# Side-chain requirements of a minibinder against metallothionein

This site on metallothionein is built largely from loops, with aromatic rings lying among charged side chains and backbone polar groups. A binder, here a 79-residue minibinder, faces the problem of covering the nonpolar surface while giving partners to the polar groups it removes from water.

Target sequence: METILKSVITCPNCGHKKVEDMPTNACQFFYECENCKTVLKPKKGDCCVYCSYGTVACPPIQENKSCC

Starting binder: SADAIVAAVERLLESTVEDMRENGMKMITPKQMRKLAEIFVNHELAANGGGKSDPSYRAALRRAQRIAERLLEELLAAN

Predicted structure:
Amino acid sequence: METILKSVITCPNCGHKKVEDMPTNACQFFYECENCKTVLKPKKGDCCVYCSYGTVACPPIQENKSCC
Amino acid sequence: SADAIVAAVERLLESTVEDMRENGMKMITPKQMRKLAEIFVNHELAANGGGKSDPSYRAALRRAQRIAERLLEELLAAN
């Protein structure tokens, strides 16, 4: 099973979508939308922005590691 | 002006770290925290009409990044 490294993140404030290369050995707790400049944080219960707003879980979660 | 920027950024950093603590965040790096500080400094400079060429930018950034690293160390500390 291969870890997926790309995700399409959708900004919940402005709807802007961008393909991002996700970190493989860290979790992304914050993300600045390039369109509206809003600093995104995970939804309650999620450890990283890609889990909350992306198309796939972040690499550590895919590999059964713990972000939080 | 640098003092005001750092004060505002410190409050933003403290709020973000509290969110990390409430979520049990464990896999965050000093580099990510330094980037967060930079994002907040840039936002505060833009709000005040300044930019990265402002002499106080480097001082404010350095101070904000030091605060971010200290807060990260406190977050990751465990007994």

All structures and effects come from computation, not experiment. Mutations are always in the binder, and each mutant is compared with the parent sequence, the best design at that point.

## 1. N23→F

The predicted effect of N23→F on binding is favorable. In helix 1, N23 touches only target F29, whereas phenylalanine also reaches target P42, K43 and K44. The larger ring probably buries more nonpolar surface. Elsewhere, binder I39 gains contact with target F30, and binder M25 leaves target C27. The mutation is carried forward.

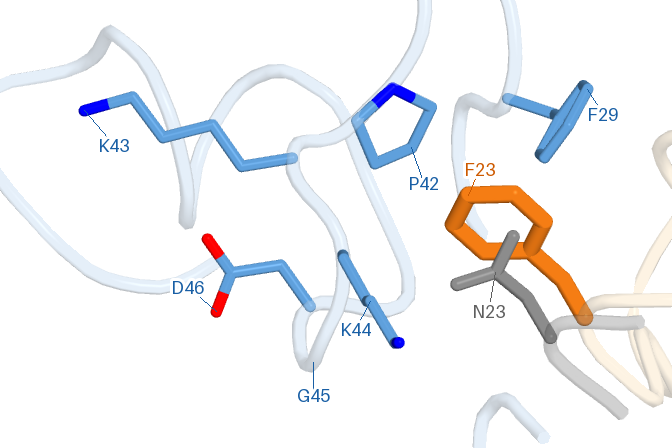
N23→F beside target F29, P42, K43, K44, G45 and D46, with the old side chain gray, the new one orange and target residues blue. Throughout, dashed lines are the polar contacts of just the one model drawn; the description keeps to bonds found in a majority of the models.

## 2. M27→H

M27→H on the target: probable impairment, predicted to be large. Loop residue M27 lies against target N25, A26, C27 and P60 and shares a backbone hydrogen bond with C27. Histidine touches only target C27 and C67. That hydrogen bond disappears, as does the one between binder K26 and target C67, suggesting that flexible methionine seats the loop for backbone pairing. M27 stays.

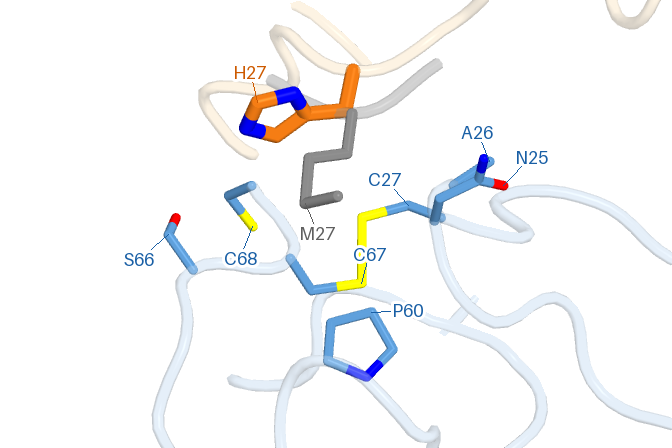
M27→H with target N25, A26, C27, P60 and S66 to C68.

## 3. M20→E + L36→F

Bottom line on M20→E + L36→F: much poorer predicted binding. M20 in helix 1 covers target F29 and F30, and L36 in helix 2 also meets F30. The mutant cannot be placed reliably on the target. Burying a carboxylate or crowding in another ring could each be responsible, but the two effects are not separated. Neither mutation is kept.

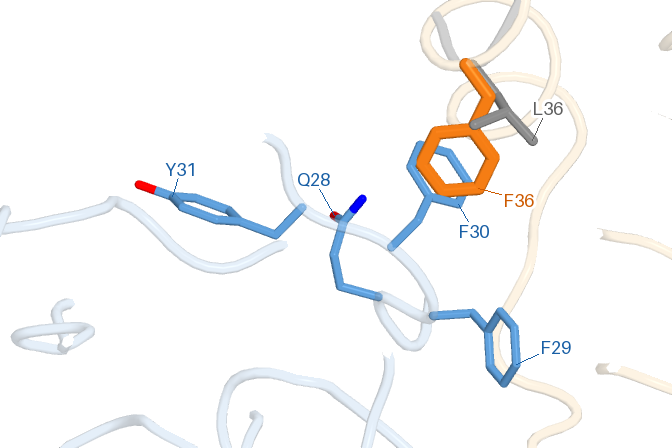
L36→F overlaid on the parent's pose, with target Q28, F29, F30 and Y31.

## 4. M25→Y + K26→S

The computed effect of M25→Y + K26→S is strongly unfavorable. In the binder loop, tyrosine retains methionine's contacts with target F29 and C47, adds C68 and hydrogen-bonds to the backbone of target D46. Serine, however, only grazes target C67 and C68, losing lysine's packing there and the backbone hydrogen bond to C67. Those losses may outweigh the gains, although neither mutation is tested alone. Both are discarded.

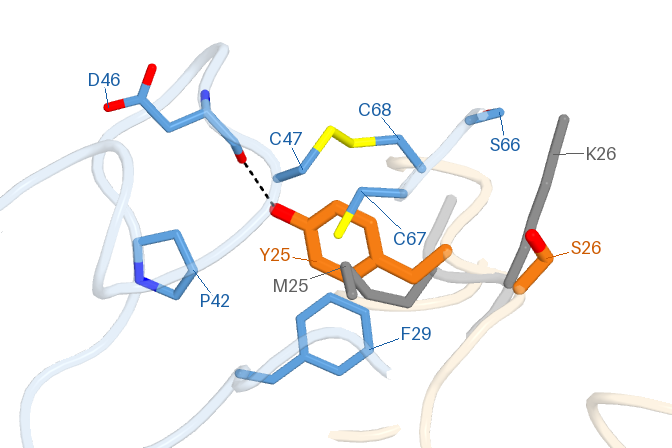
M25→Y + K26→S with target F29, P42, D46, C47 and S66 to C68.

## 5. F40→M

F40→M is modelled as a probable impairment. F40 in helix 2 makes marginal contact with target V39, and methionine finds no lasting partner. So small an interface change explains little, though the ring might support the binder's own fold. F40 is retained.

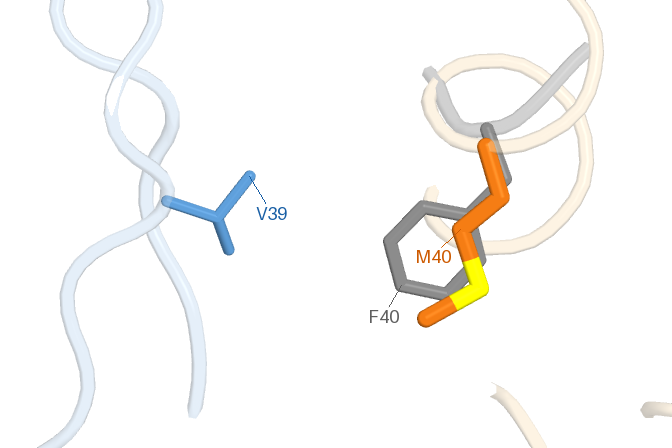
F40→M near target V39.

## 6. Q32→H

The bottom line for Q32→H is far weaker predicted binding. Q32 in helix 2 hydrogen-bonds to the backbone of target C27 and rests on target F30. With histidine, no dependable binding arrangement emerges. Its ring can form hydrogen bonds but may lack glutamine's reach and flexibility. The parent sequence stands.

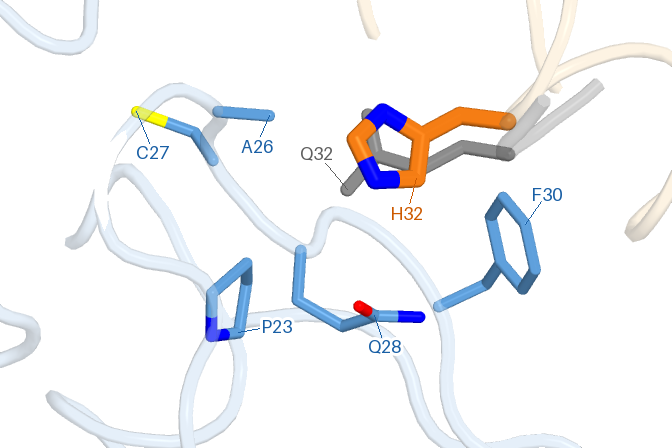
Q32→H with target P23, A26, C27, Q28 and F30.

## 7. G24→M

For G24→M, the expected effect on binding is highly unfavorable. At this loop position, glycine and methionine both merely brush target C67 and C68, so the contacts do not explain the loss. Methionine is not adopted.

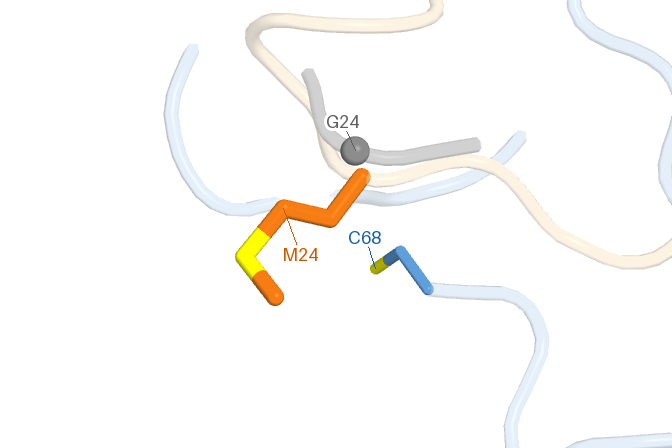
G24→M near target C68.

## 8. L36→I

L36→I on the target: probable impairment of modelled binding. Both helix 2 side chains contact target F30, but the mutant loses the contacts of binder T16 with target F29 and binder I39 with target F30. Branching closer to the backbone may shift how the helices settle over the two rings. L36 remains.

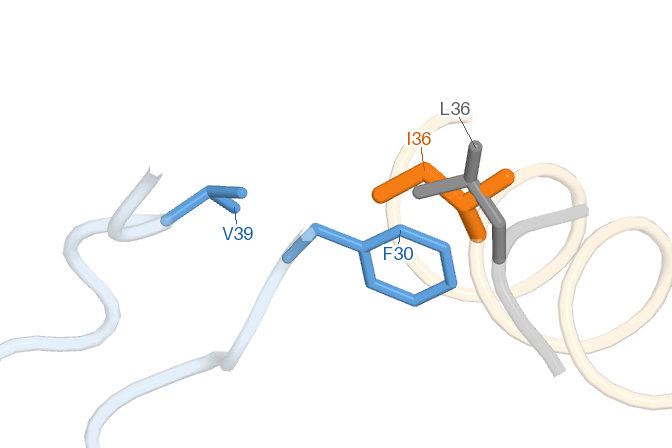
L36→I with target F30 and V39.

## 9. Q32→E

Bottom line on Q32→E: much poorer computed binding. Glutamate has nearly glutamine's shape, yet the mutant has no well-defined position on the target. A carboxylate cannot donate a hydrogen bond, which plausibly breaks the link to the target C27 backbone and leaves a charge beside target F30. The mutation is dropped.

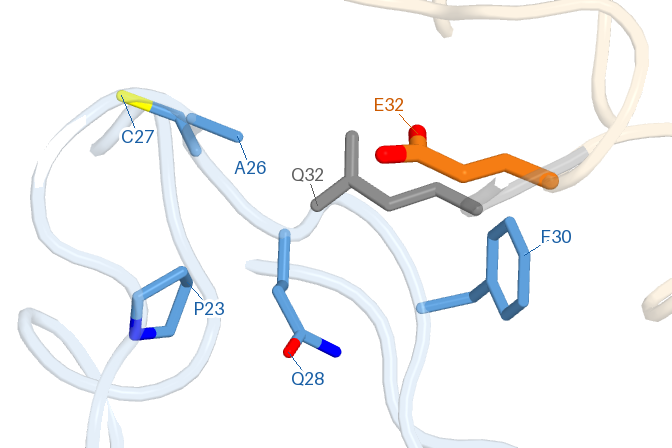
Q32→E with target P23, A26, C27, Q28 and F30.

## 10. Q32→F

The predicted effect of Q32→F is strongly unfavorable, again without a trustworthy model of the complex. Phenylalanine could in principle stack on target F30, but its side chain cannot replace the hydrogen bond to target C27. Together with histidine and glutamate, this points to a need for glutamine's amide at its particular reach. Q32 is kept.

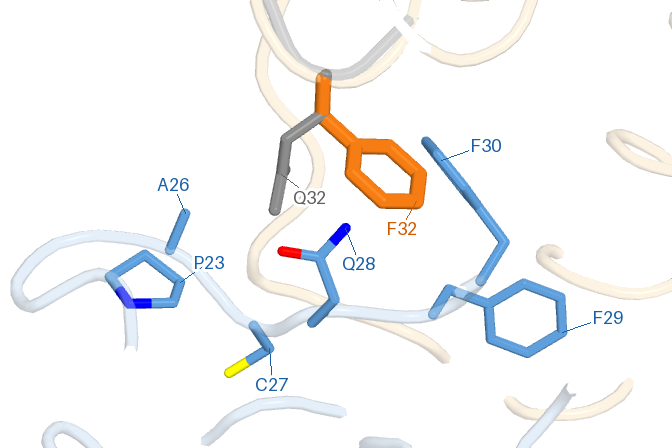
Q32→F overlaid on the parent's pose, with target P23 and A26 to F30.

## 11. I39→L

I39→L is computed to be a probable impairment, and a large one. Leucine preserves this helix 2 position's contacts with target F30 and E32, but binder M20 parts from F30. As at position 36, swapping isomers appears to disturb neighboring packing despite similar hydrophobicity. I39 stays.

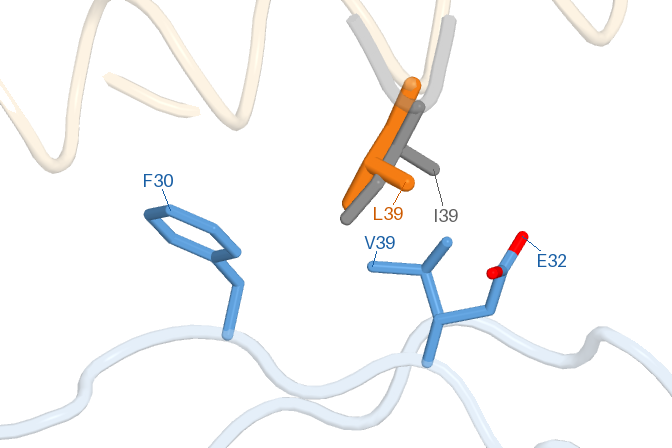
I39→L with target F30, E32 and V39.

## 12. H43→V

The upshot of H43→V is far poorer expected binding. H43 in helix 2 hydrogen-bonds to target E32, whereas the valine mutant's placement is uncertain. Short and nonpolar, valine presumably leaves that carboxylate without its partner. The parent sequence is unchanged.

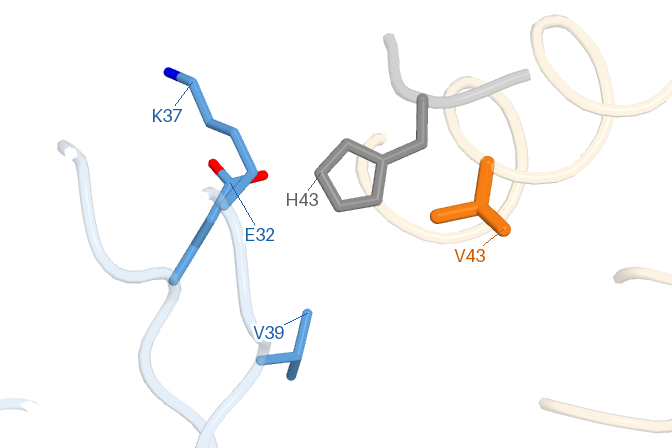
H43→V with target E32, K37 and V39.

## 13. G24→K

The modelled effect of G24→K on binding is favorable. Like glycine and methionine, lysine only skims target C67 and C68 from the loop, leaving the gain unexplained by contacts. A charged chain may suit a largely exposed position better than a nonpolar one. K24 joins the parent sequence.

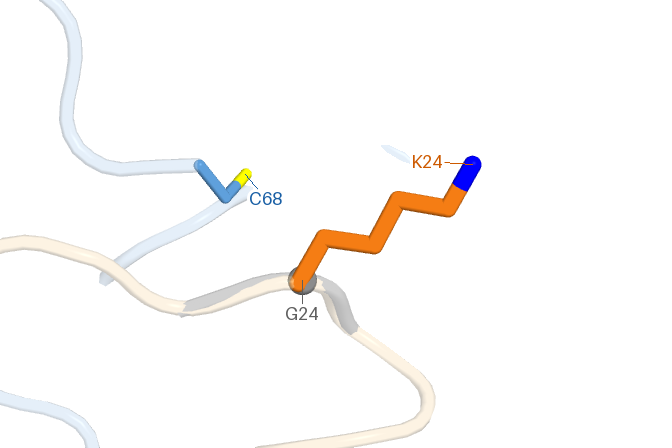
G24→K near target C68.

## 14. L45→I

L45→I on the target: probable impairment of predicted binding. Neither residue makes sustained contact with the target, so the interface offers no explanation. Isoleucine's lower helix propensity could weaken helix 2. L45 is retained.

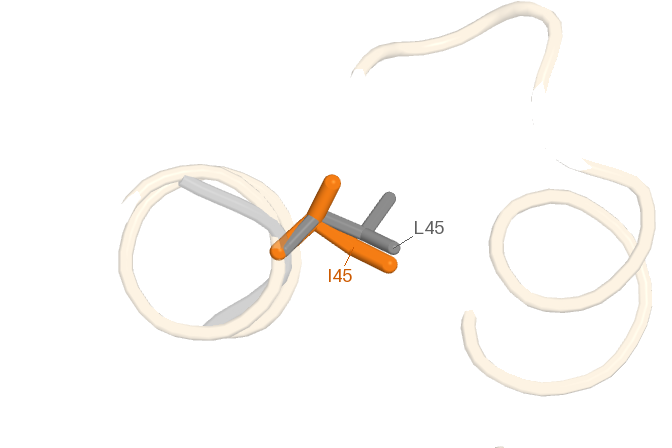
L45→I, with no target residue near enough to draw.

## 15. L13→I + T16→I

Bottom line on L13→I + T16→I: improved predicted binding. Both lie in helix 1, where position 13 has no persistent target contact before or after. T16 touches target F29, while I16 meets both F29 and K41. Binder M25 also gains target C67, and binder I39 loses target F30. Replacing a hydroxyl with hydrocarbon may suit the ring and lysine's aliphatic stem, but neither mutation can be credited alone. Both are carried forward.

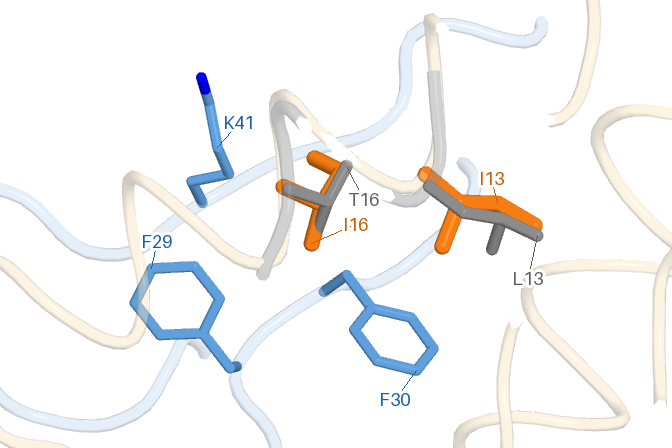
L13→I + T16→I with target F29, F30 and K41.

## 16. F23→N + K24→G

The expected effect of F23→N + K24→G is strongly unfavorable. Restoring the starting residues where helix 1 meets the loop changes little locally. In this parent, F23 contacts only target F29, as does asparagine, and position 24 stays at the fringe of target C67 and C68.

Farther away, binder M20 loses target F30, binder K26 no longer rests against target C67, and binder Q32 loses a hydrogen bond to target Q28. New contacts of binder M27 with target C67 and binder M33 with target F30 apparently do not compensate. The result agrees with the earlier separate gains from F23 and K24, and both stay.

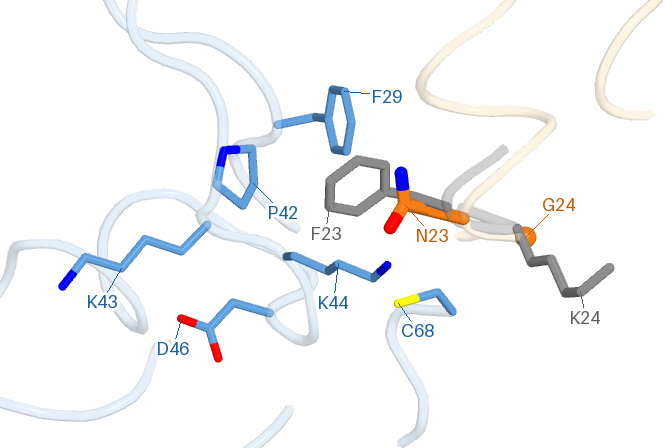
F23→N + K24→G with target F29, P42, K43, K44, D46 and C68.

## The resulting design and the target's preferences

The best design carries L13→I + T16→I + N23→F + G24→K. It is predicted to bind far better than the starting binder, and its interface is modelled with confidence.

Final binder: SADAIVAAVERLIESIVEDMREFKMKMITPKQMRKLAEIFVNHELAANGGGKSDPSYRAALRRAQRIAERLLEELLAAN

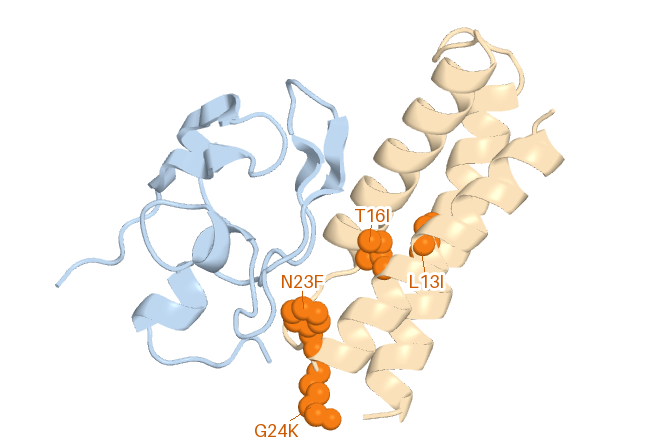
The final complex, with the target pale blue, the binder pale orange and side chains that differ from the start as orange spheres.

The predictions favor a nonpolar cover over the target's aromatic pair, with binder I16, M20, F23 and M25 on F29, and binder M20 and L36 on F30. In the binder loop, they favor flexible M27 and the backbone hydrogen bonds from K26 and M27 to target C67 and C27, with lysine preferred at position 24. Polar partners complete the interface: the binder's Q32 amide for target C27 and Q28, its H43 for target E32, and its acidic D19, never varied, in a salt bridge with target K41.

The predictions disfavor histidine at binder position 27, methionine at 24 and every replacement tried for Q32 or H43, as well as the pairs M20→E + L36→F and M25→Y + K26→S. They also argue against seemingly conservative changes in helix 2, where L36, I39, F40 and L45 each outperform another hydrophobic residue, even when they make little or no contact with the target.